Variants of a minibinder against the competence protein ComFB

The starting design is an 83-residue minibinder that lays two helices against the competence protein ComFB from Cyanophyceae. Every structure and every effect on binding described here is computed, not measured.

Target sequence: MSKTITNLTLPVVTEVVETVLELYPDHPYQQAFASPDLRDKLIAHILSRIPNQYTAIDNDDDDSMPSQLSSSTYGSELKLQIESIVYDGIQHVFTANAEWISHHVPESVTAGTDPSHWFG

Starting binder sequence: SRRERARRRRERLKREFFREKRRQHRKFSRAFKAAMAEADSNPGMSRKDGVLKIIRDNNRDFRRALRKFRRMYLRTKRAYAAQ

Computed backbone of the complex, before any changes:
């Protein structure tokens, strides 16, 4: 039997990133961060600047992972703490990747995504 | 009725949020298109320079707009939670 070291903070960061990016203009920001590479750079940027929480989970019983750490109740306090770092991270990653963005984000856009999840 | 007015208020807040969000998204999309067109027509300016110009020119105003969106979002969310 072996154990996996799992980052309990990563799901919260991922959720905050998605929420914050929905506030950003579809063009050029959301289109830039549709790239998995840029999204991963953003998440890494944030994770290196916050306190992280880890746990060891048995590989045979991963259903015991506490989902309440990603719940809106617990995560709301952590989400507010992370949010300002996400704003700074978006600017940092966008600036650091300006060359790539200049070649891969189209000059014009199609219609944006459906925002129905915003208010329940 | 009071219940009807509360529902209308929630729906108005939601419409105002998405209207403002769309307005800002169009503004930034036009700015990006203009920056790319300027870079394409100006030999002294690369497309990378255009991207960096958008960041520089809009950073303060854009962060202020994001704070406004967050306030509008929270106000709307609280109205729906109180129903």
């Amino acid at each position: 039997m072996s154990k996996t070291i799992t980052n309990l903070t990563l799901p919260v960061v991922t959720e905050v990133v998605e929420t914050v990016l929905e506030l950003y203009p579809d063009h050029p920001y959301q289109q830039a961060f549709a790239s998995p590479d840029l999204r991963d750079k953003l998440i890494a940027h944030i994770l290196s600047r916050i306190p992280n929480q880890y746990t060891a989970i048995d590989n045979d019983d991963d259903d015991s992972m506490p989902s309440q750490l990603s719940s809106s109740t617990y995560g709301s306090e952590l989400k507010l703490q992370i949010e300002s770092i996400v704003y700074d991270g978006i600017q940092h990653v966008f600036t650091a990747n300006a060359e790539w963005i200049s070649h891969h984000v189209p000059e014009s856009v199609t219609a944006g995504t459906d925002p129905s999840h915003w208010f329940g | 009725s009071r219940r009807e007015r509360a529902r209308r208020r929630r729906e108005r807040l939601k419409r105002e949020f998405f209207r403002e969000k769309r307005r800002q998204h169009r503004k930034f999309s036009r700015a990006f298109k203009a920056a790319m067109a300027e870079a394409d027509s100006n030999p002294g300016m690369s497309r990378k320079d255009g991207v960096l110009k958008i960041i520089r020119d809009n950073n303060r105003d854009f962060r202020r707009a994001l704070r406004k969106f967050r306030r509008m979002y929270l106000r709307t969310k609280r109205a729906y939670a109180a129903q």

At one end of the interface, binder Phe17, Phe18, Tyr73 and Tyr80 gather around a target loop bearing Trp118 and Phe119. In the middle, binder Phe28, Phe32, Phe62 and Leu66 cover the target stretch from Leu23 to Tyr29, while Val51, Leu52 and Ile55 rest on the helical surface around target Phe94 and Ala98. At the other end, binder Arg47 forms a salt bridge with target Glu107. Each mutant below changes one binder residue and is compared with the baseline, the best design so far.

1. What does Phe18→Ile do in the binder's first helix? Result: The mutant ranks about the same, and the baseline stays. Phenylalanine lies against target Pro115, Trp118 and Phe119, whereas the smaller isoleucine reaches only the proline. Binder Lys21 gains contact with target Leu23 and a hydrogen bond to the backbone of target Tyr24, which may offset the loss.

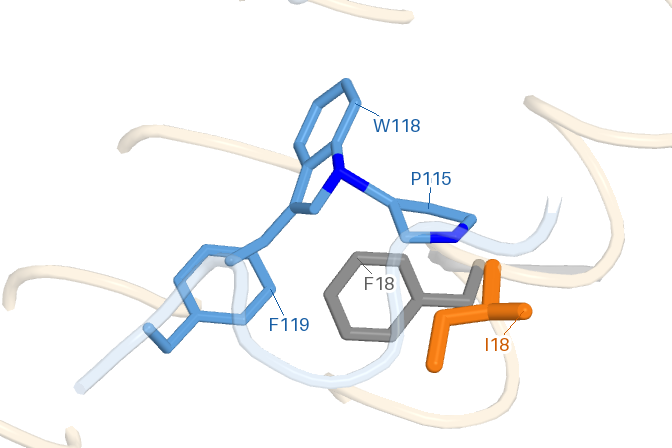
Phe18→Ile, with the old side chain in gray, the new one in orange, and target Pro115, Trp118 and Phe119 in blue. These views use one predicted model apiece and draw its polar contacts as dashes; the text follows the consensus of the predictions, so the two can differ.

2. How does Thr76→Val, in the second helix, fare? Result: It is expected to be a weaker binder, so threonine stays. Valine replaces a hydroxyl with a methyl group in a side chain of nearly the same shape. Both residues touch target Phe119, and binder His25 gains a hydrogen bond to the backbone of target His27, so the contacts do not explain the decline.

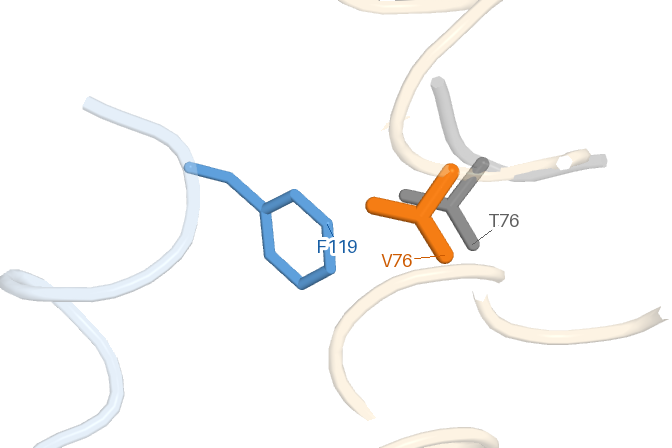
Thr76→Val beside target Phe119, with the old binder laid onto the new pose.

3. What follows from Ile54→Phe in the second helix? Result: The mutant ranks far better and becomes the baseline. Isoleucine has no lasting contact with the target, but phenylalanine reaches target Pro28, Tyr29 and Phe94. The larger ring probably fills a nonpolar space between two segments of the target, where proline and aromatic rings offer suitable partners. This apparently outweighs the loss of binder Arg63's salt bridge to target Asp88, and of packing by binder Leu52 and Arg70 against target Thr95 and Glu83, respectively.

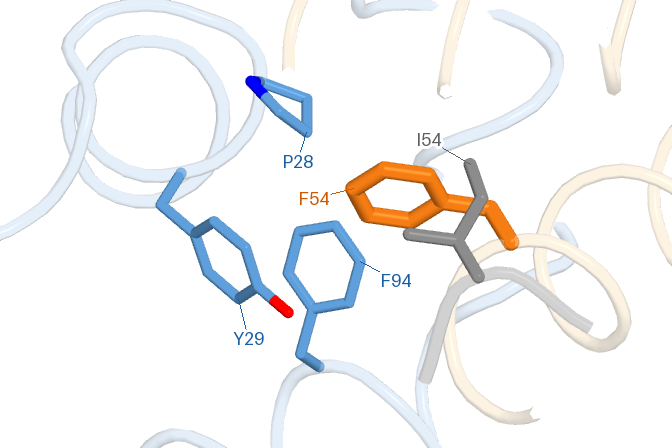
Ile54→Phe with target Pro28, Tyr29 and Phe94.

4. With Phe54 in place, does Asn59→Gln in the second helix matter? Result: The ranking hardly moves, and asparagine is retained. It only grazes target Gln91, and the longer glutamine finds no consistent partner, so neither amide seems to contribute much.

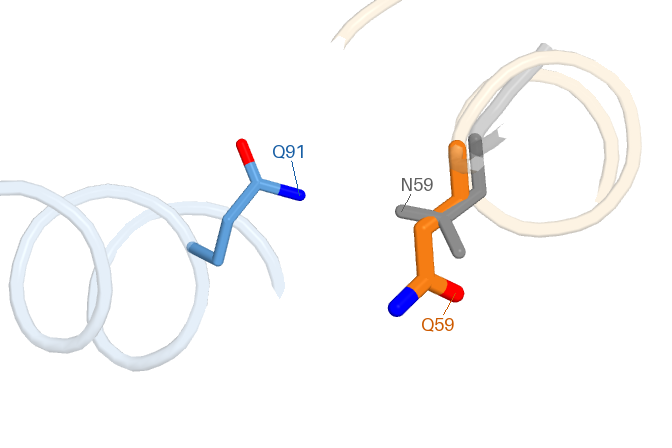
Asn59→Gln with target Gln91.

5. How does Lys48→Arg, early in the second helix, compare? Result: Predicted binding is about the same, so lysine stays. Both long, positive side chains lie against target Ala98 and Glu99 and appear interchangeable there. A new contact between binder Lys77 and target Phe119 brings no evident benefit.

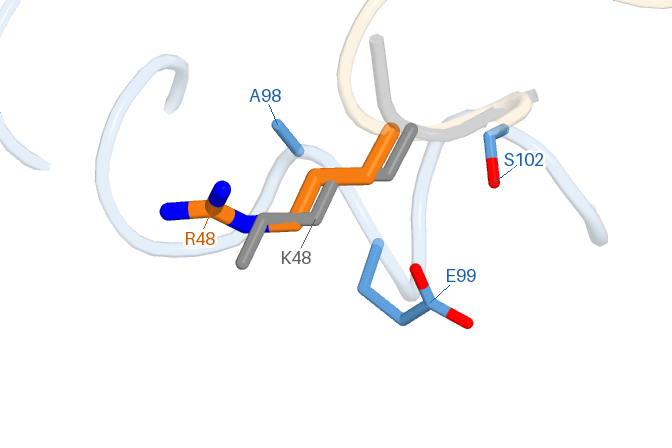
Lys48→Arg with target Ala98, Glu99 and Ser102.

6. What happens when Arg63→Glu reverses a charge on the second helix? Result: The mutant ranks level with the baseline and is set aside. Arginine, already parted from target Asp88, only brushes target Gln91, and glutamate makes no stable contact, which may be why the charge matters little. Binder Lys77 again settles against target Phe119.

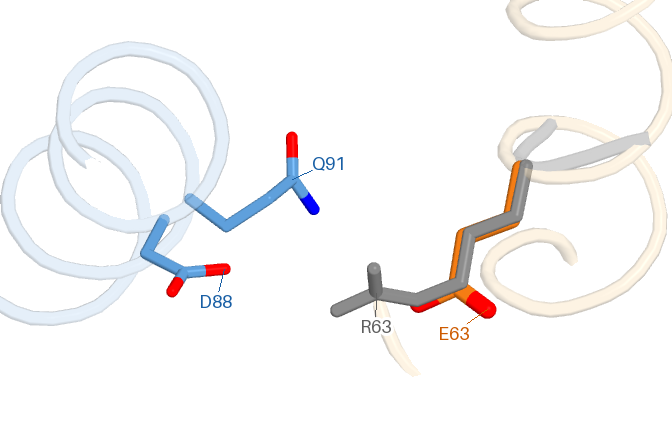
Arg63→Glu with target Asp88 and Gln91.

7. What is the effect of Thr76→Tyr? Result: Expected binding changes little, and threonine remains. Tyrosine gives up the contact with target Phe119. Binder Lys14 and Phe17 also leave that ring, and Phe17 leaves target Trp118 as well. The contacts do not show why this is tolerated when valine ranks worse, though the two are tested on different baselines.

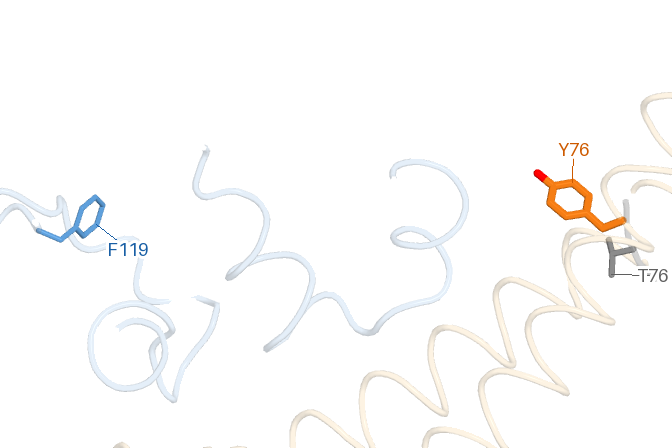
Thr76→Tyr with target Phe119.

8. Where does Tyr80→Leu, near the end of the second helix, rank? Result: It ranks alongside the baseline, which stands. Leucine meets target Phe119 as tyrosine does, suggesting that this contact needs nonpolar surface but not necessarily a ring.

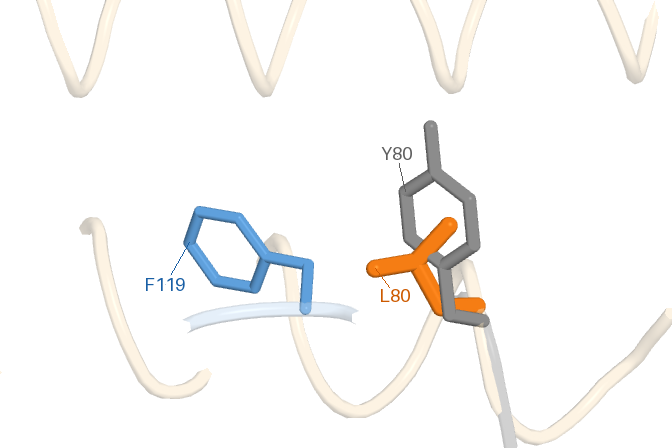
Tyr80→Leu with target Phe119.

9. Does Lys77→Glu, one helical turn earlier, alter the prediction? Result: The mutant is expected to bind about as well and is not kept. Lysine only skims target Phe119, while glutamate rests against it, but a carboxylate probably gains little from a nonpolar ring. Elsewhere, binder Phe32 loses touch with target Ile101.

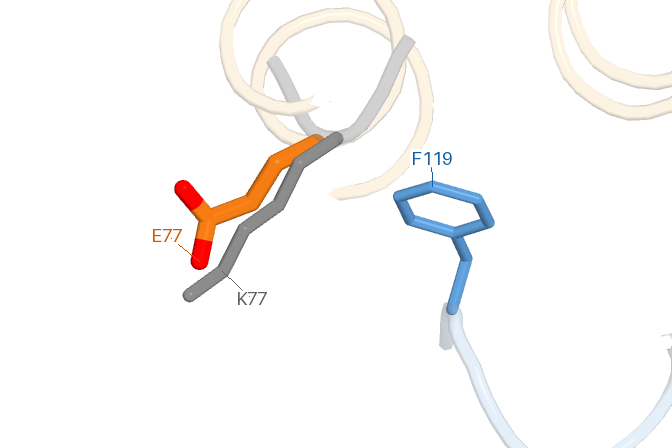
Lys77→Glu with target Phe119.

10. What comes of Phe32→Tyr in the first helix? Result: The rank is essentially unchanged, so phenylalanine stays. With its added hydroxyl, the ring still covers target His27 and Pro28 but no longer meets target Ile101. Binder Asn59 gains a hydrogen bond to target Gln91. The preserved ring packing may be what counts here.

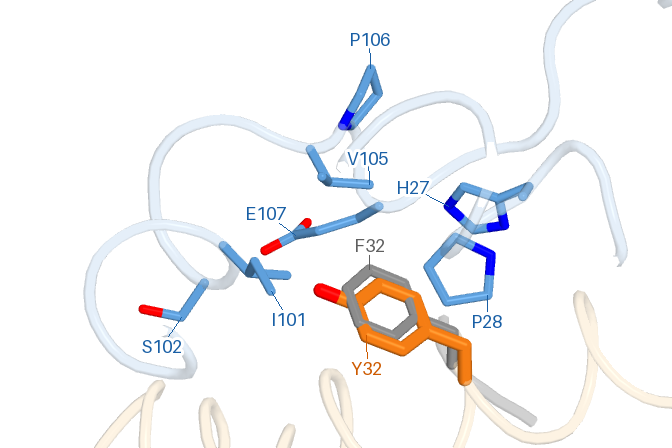
Phe32→Tyr with target His27, Pro28, Ile101 and nearby residues.

11. How does the design respond to Phe18→Tyr? Result: It ranks much as before, and the mutation is dropped. Tyrosine keeps none of the packing against target Pro115, Trp118 and Phe119, and binder Lys21 loses a salt bridge to target Asp26. These contacts seem to add little to predicted binding.

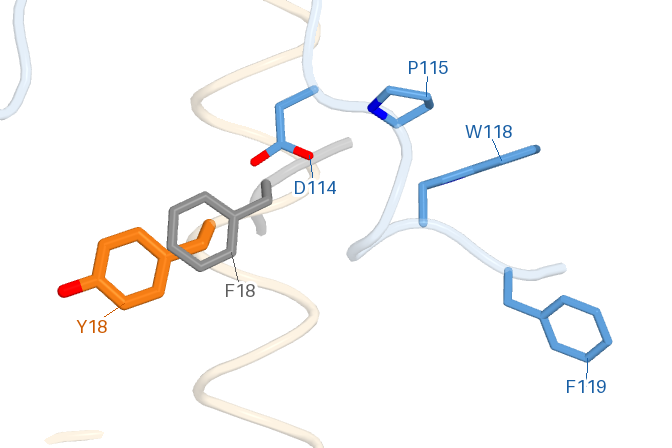
Phe18→Tyr with target Asp114, Pro115, Trp118 and Phe119.

12. What does Tyr73→Arg do in the second helix? Result: Modelled binding is comparable, and tyrosine stays. The ring lies against target Leu23, Trp118 and Phe119. Arginine instead touches target Thr19 and Leu23, hydrogen-bonds to that threonine's backbone and forms a salt bridge with target Glu22. Binder Phe17 and His25 gain contacts around target Leu23 and Tyr24, while Phe17 and Phe18 shed some loop contacts and Lys21 loses its salt bridge. The gains and losses may roughly cancel.

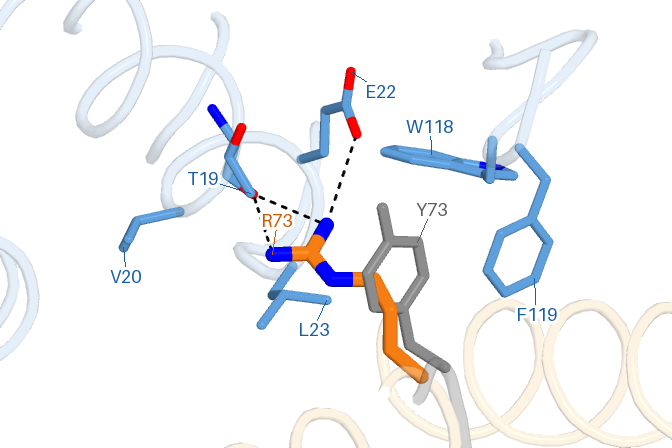
Tyr73→Arg with target Thr19, Val20, Glu22, Leu23, Trp118 and Phe119.

13. Does Lys14→Gln, in the first helix, shift the ranking? Result: The mutant ranks about equally and is not carried forward. Both side chains touch target Phe119, so the positive charge appears unnecessary for that contact. Binder Phe62 also picks up a contact with target Gln91.

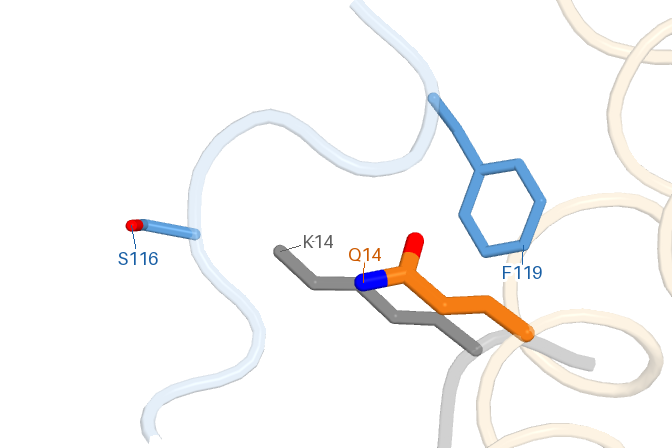
Lys14→Gln with target Ser116 and Phe119.

14. How does Phe18→Leu fare? Result: It is expected to bind much like the baseline, which is retained. Leucine stays clear of target Pro115, Trp118 and Phe119, again suggesting that the ring's contacts are dispensable. Binder His25 trades packing against target Asp26 and His27 for packing and a backbone hydrogen bond with target Tyr24, and binder Lys21 loses its salt bridge.

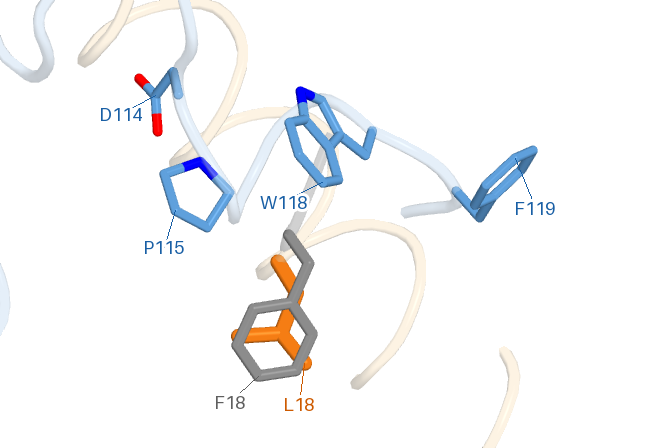
Phe18→Leu with target Asp114, Pro115, Trp118 and Phe119.

15. What is the effect of Leu52→Phe in the second helix? Result: The two designs rank about alike, so leucine stays. Phenylalanine keeps the contact with target Ala98 and extends to target Thr95, but binder Val51 loses target Ile101. The extra bulk seems only to redistribute the packing.

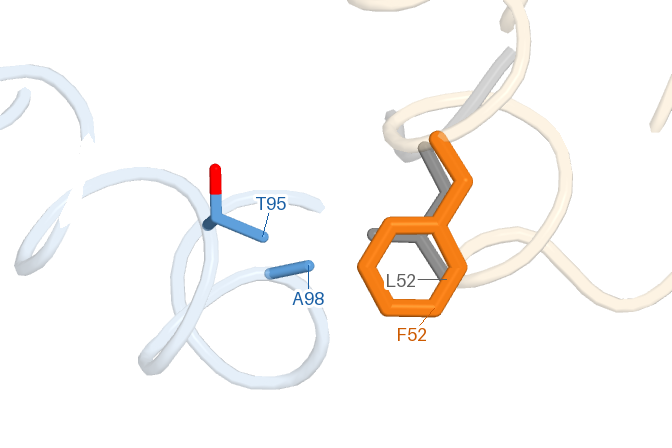
Leu52→Phe with target Thr95 and Ala98.

16. What happens when Asp40→Lys reverses a charge on the first helix? Result: The mutant is expected to be a stronger binder and becomes the baseline. Aspartate has no persistent target contact, and in the starting design it sits near the like charge of target Glu107. The longer, positive lysine forms a salt bridge with that glutamate. This attraction probably explains the gain, despite binder Phe32 losing contact with target Ile101.

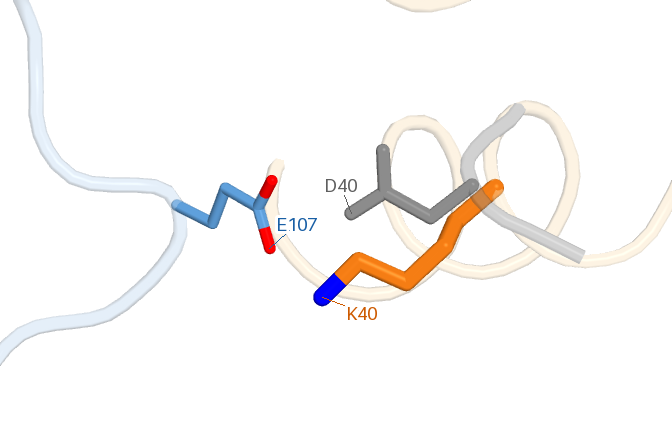
Asp40→Lys with target Glu107.

17. With Lys40 in place, how does Phe18→Leu compare? Result: It again ranks about the same, and phenylalanine stays. Leucine gives up the packing against target Pro115 and Phe119, and binder Lys14, Phe17 and Tyr73 also part from the latter. Such tolerance suggests that this loop is not the main anchor.

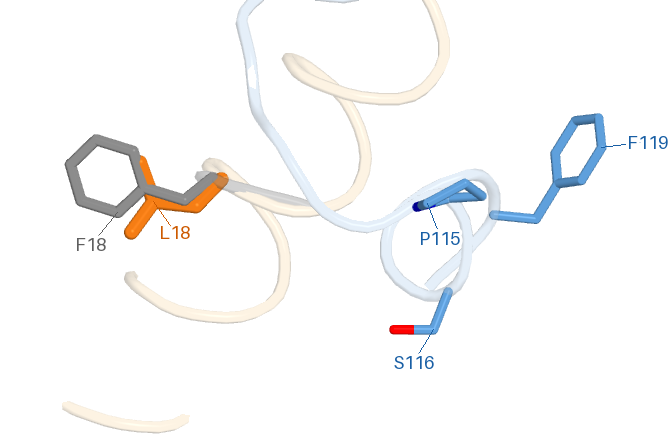
Phe18→Leu with target Pro115, Ser116 and Phe119.

18. Where does Phe62→Leu, midway along the second helix, rank? Result: It ranks better and becomes the baseline. Both side chains sit against target Tyr24, Pro25 and Tyr29, so the contacts alone do not account for the gain. The smaller leucine may fit more comfortably now that binder Phe54 also meets target Tyr29, but no mutant tests that link.

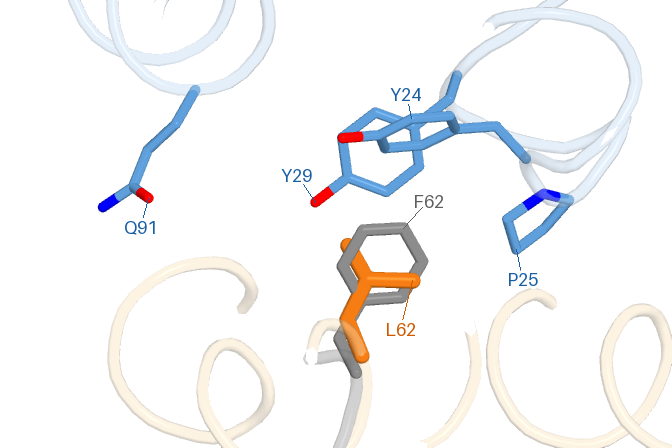
Phe62→Leu with target Tyr24, Pro25, Tyr29 and Gln91.

The best design overall is Asp40→Lys/Ile54→Phe/Phe62→Leu. It ranks far better than the starting design, and its interface is predicted with confidence.

Final binder sequence: SRRERARRRRERLKREFFREKRRQHRKFSRAFKAAMAEAKSNPGMSRKDGVLKFIRDNNRDLRRALRKFRRMYLRTKRAYAAQ

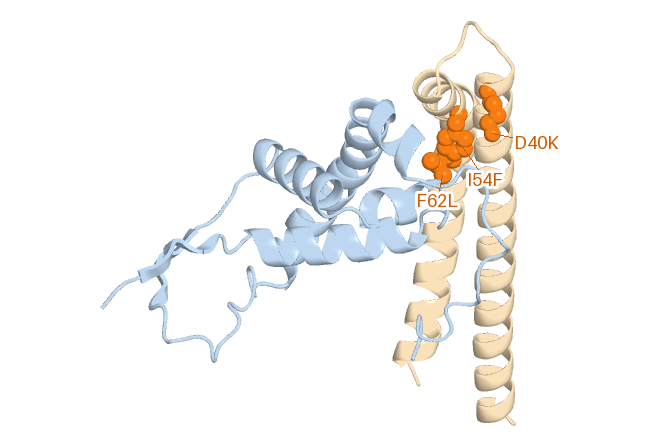
The final complex, with the target in pale blue, the binder in pale orange and the side chains changed by Asp40→Lys/Ile54→Phe/Phe62→Leu as orange spheres.

Against ComFB, the predictions favor above all an aromatic ring at binder position 54, reaching target Pro28, Tyr29 and Phe94. They also prefer leucine to phenylalanine at position 62, against target Tyr24, Pro25 and Tyr29, and a positive side chain at position 40, joining binder Arg47 at target Glu107. Nonpolar binder residues at 28, 32, 51, 55 and 66 complete this surface, although of these only position 32 is varied.

The choices to avoid, on these predictions, are aspartate at binder position 40 and valine in place of threonine at 76. None of the mutations around target Trp118 and Phe119 improves the ranking, and many contacts there can be lost at little predicted cost. What the predictions reward is well-fitted nonpolar packing around target Tyr29, supported by complementary charge at target Glu107.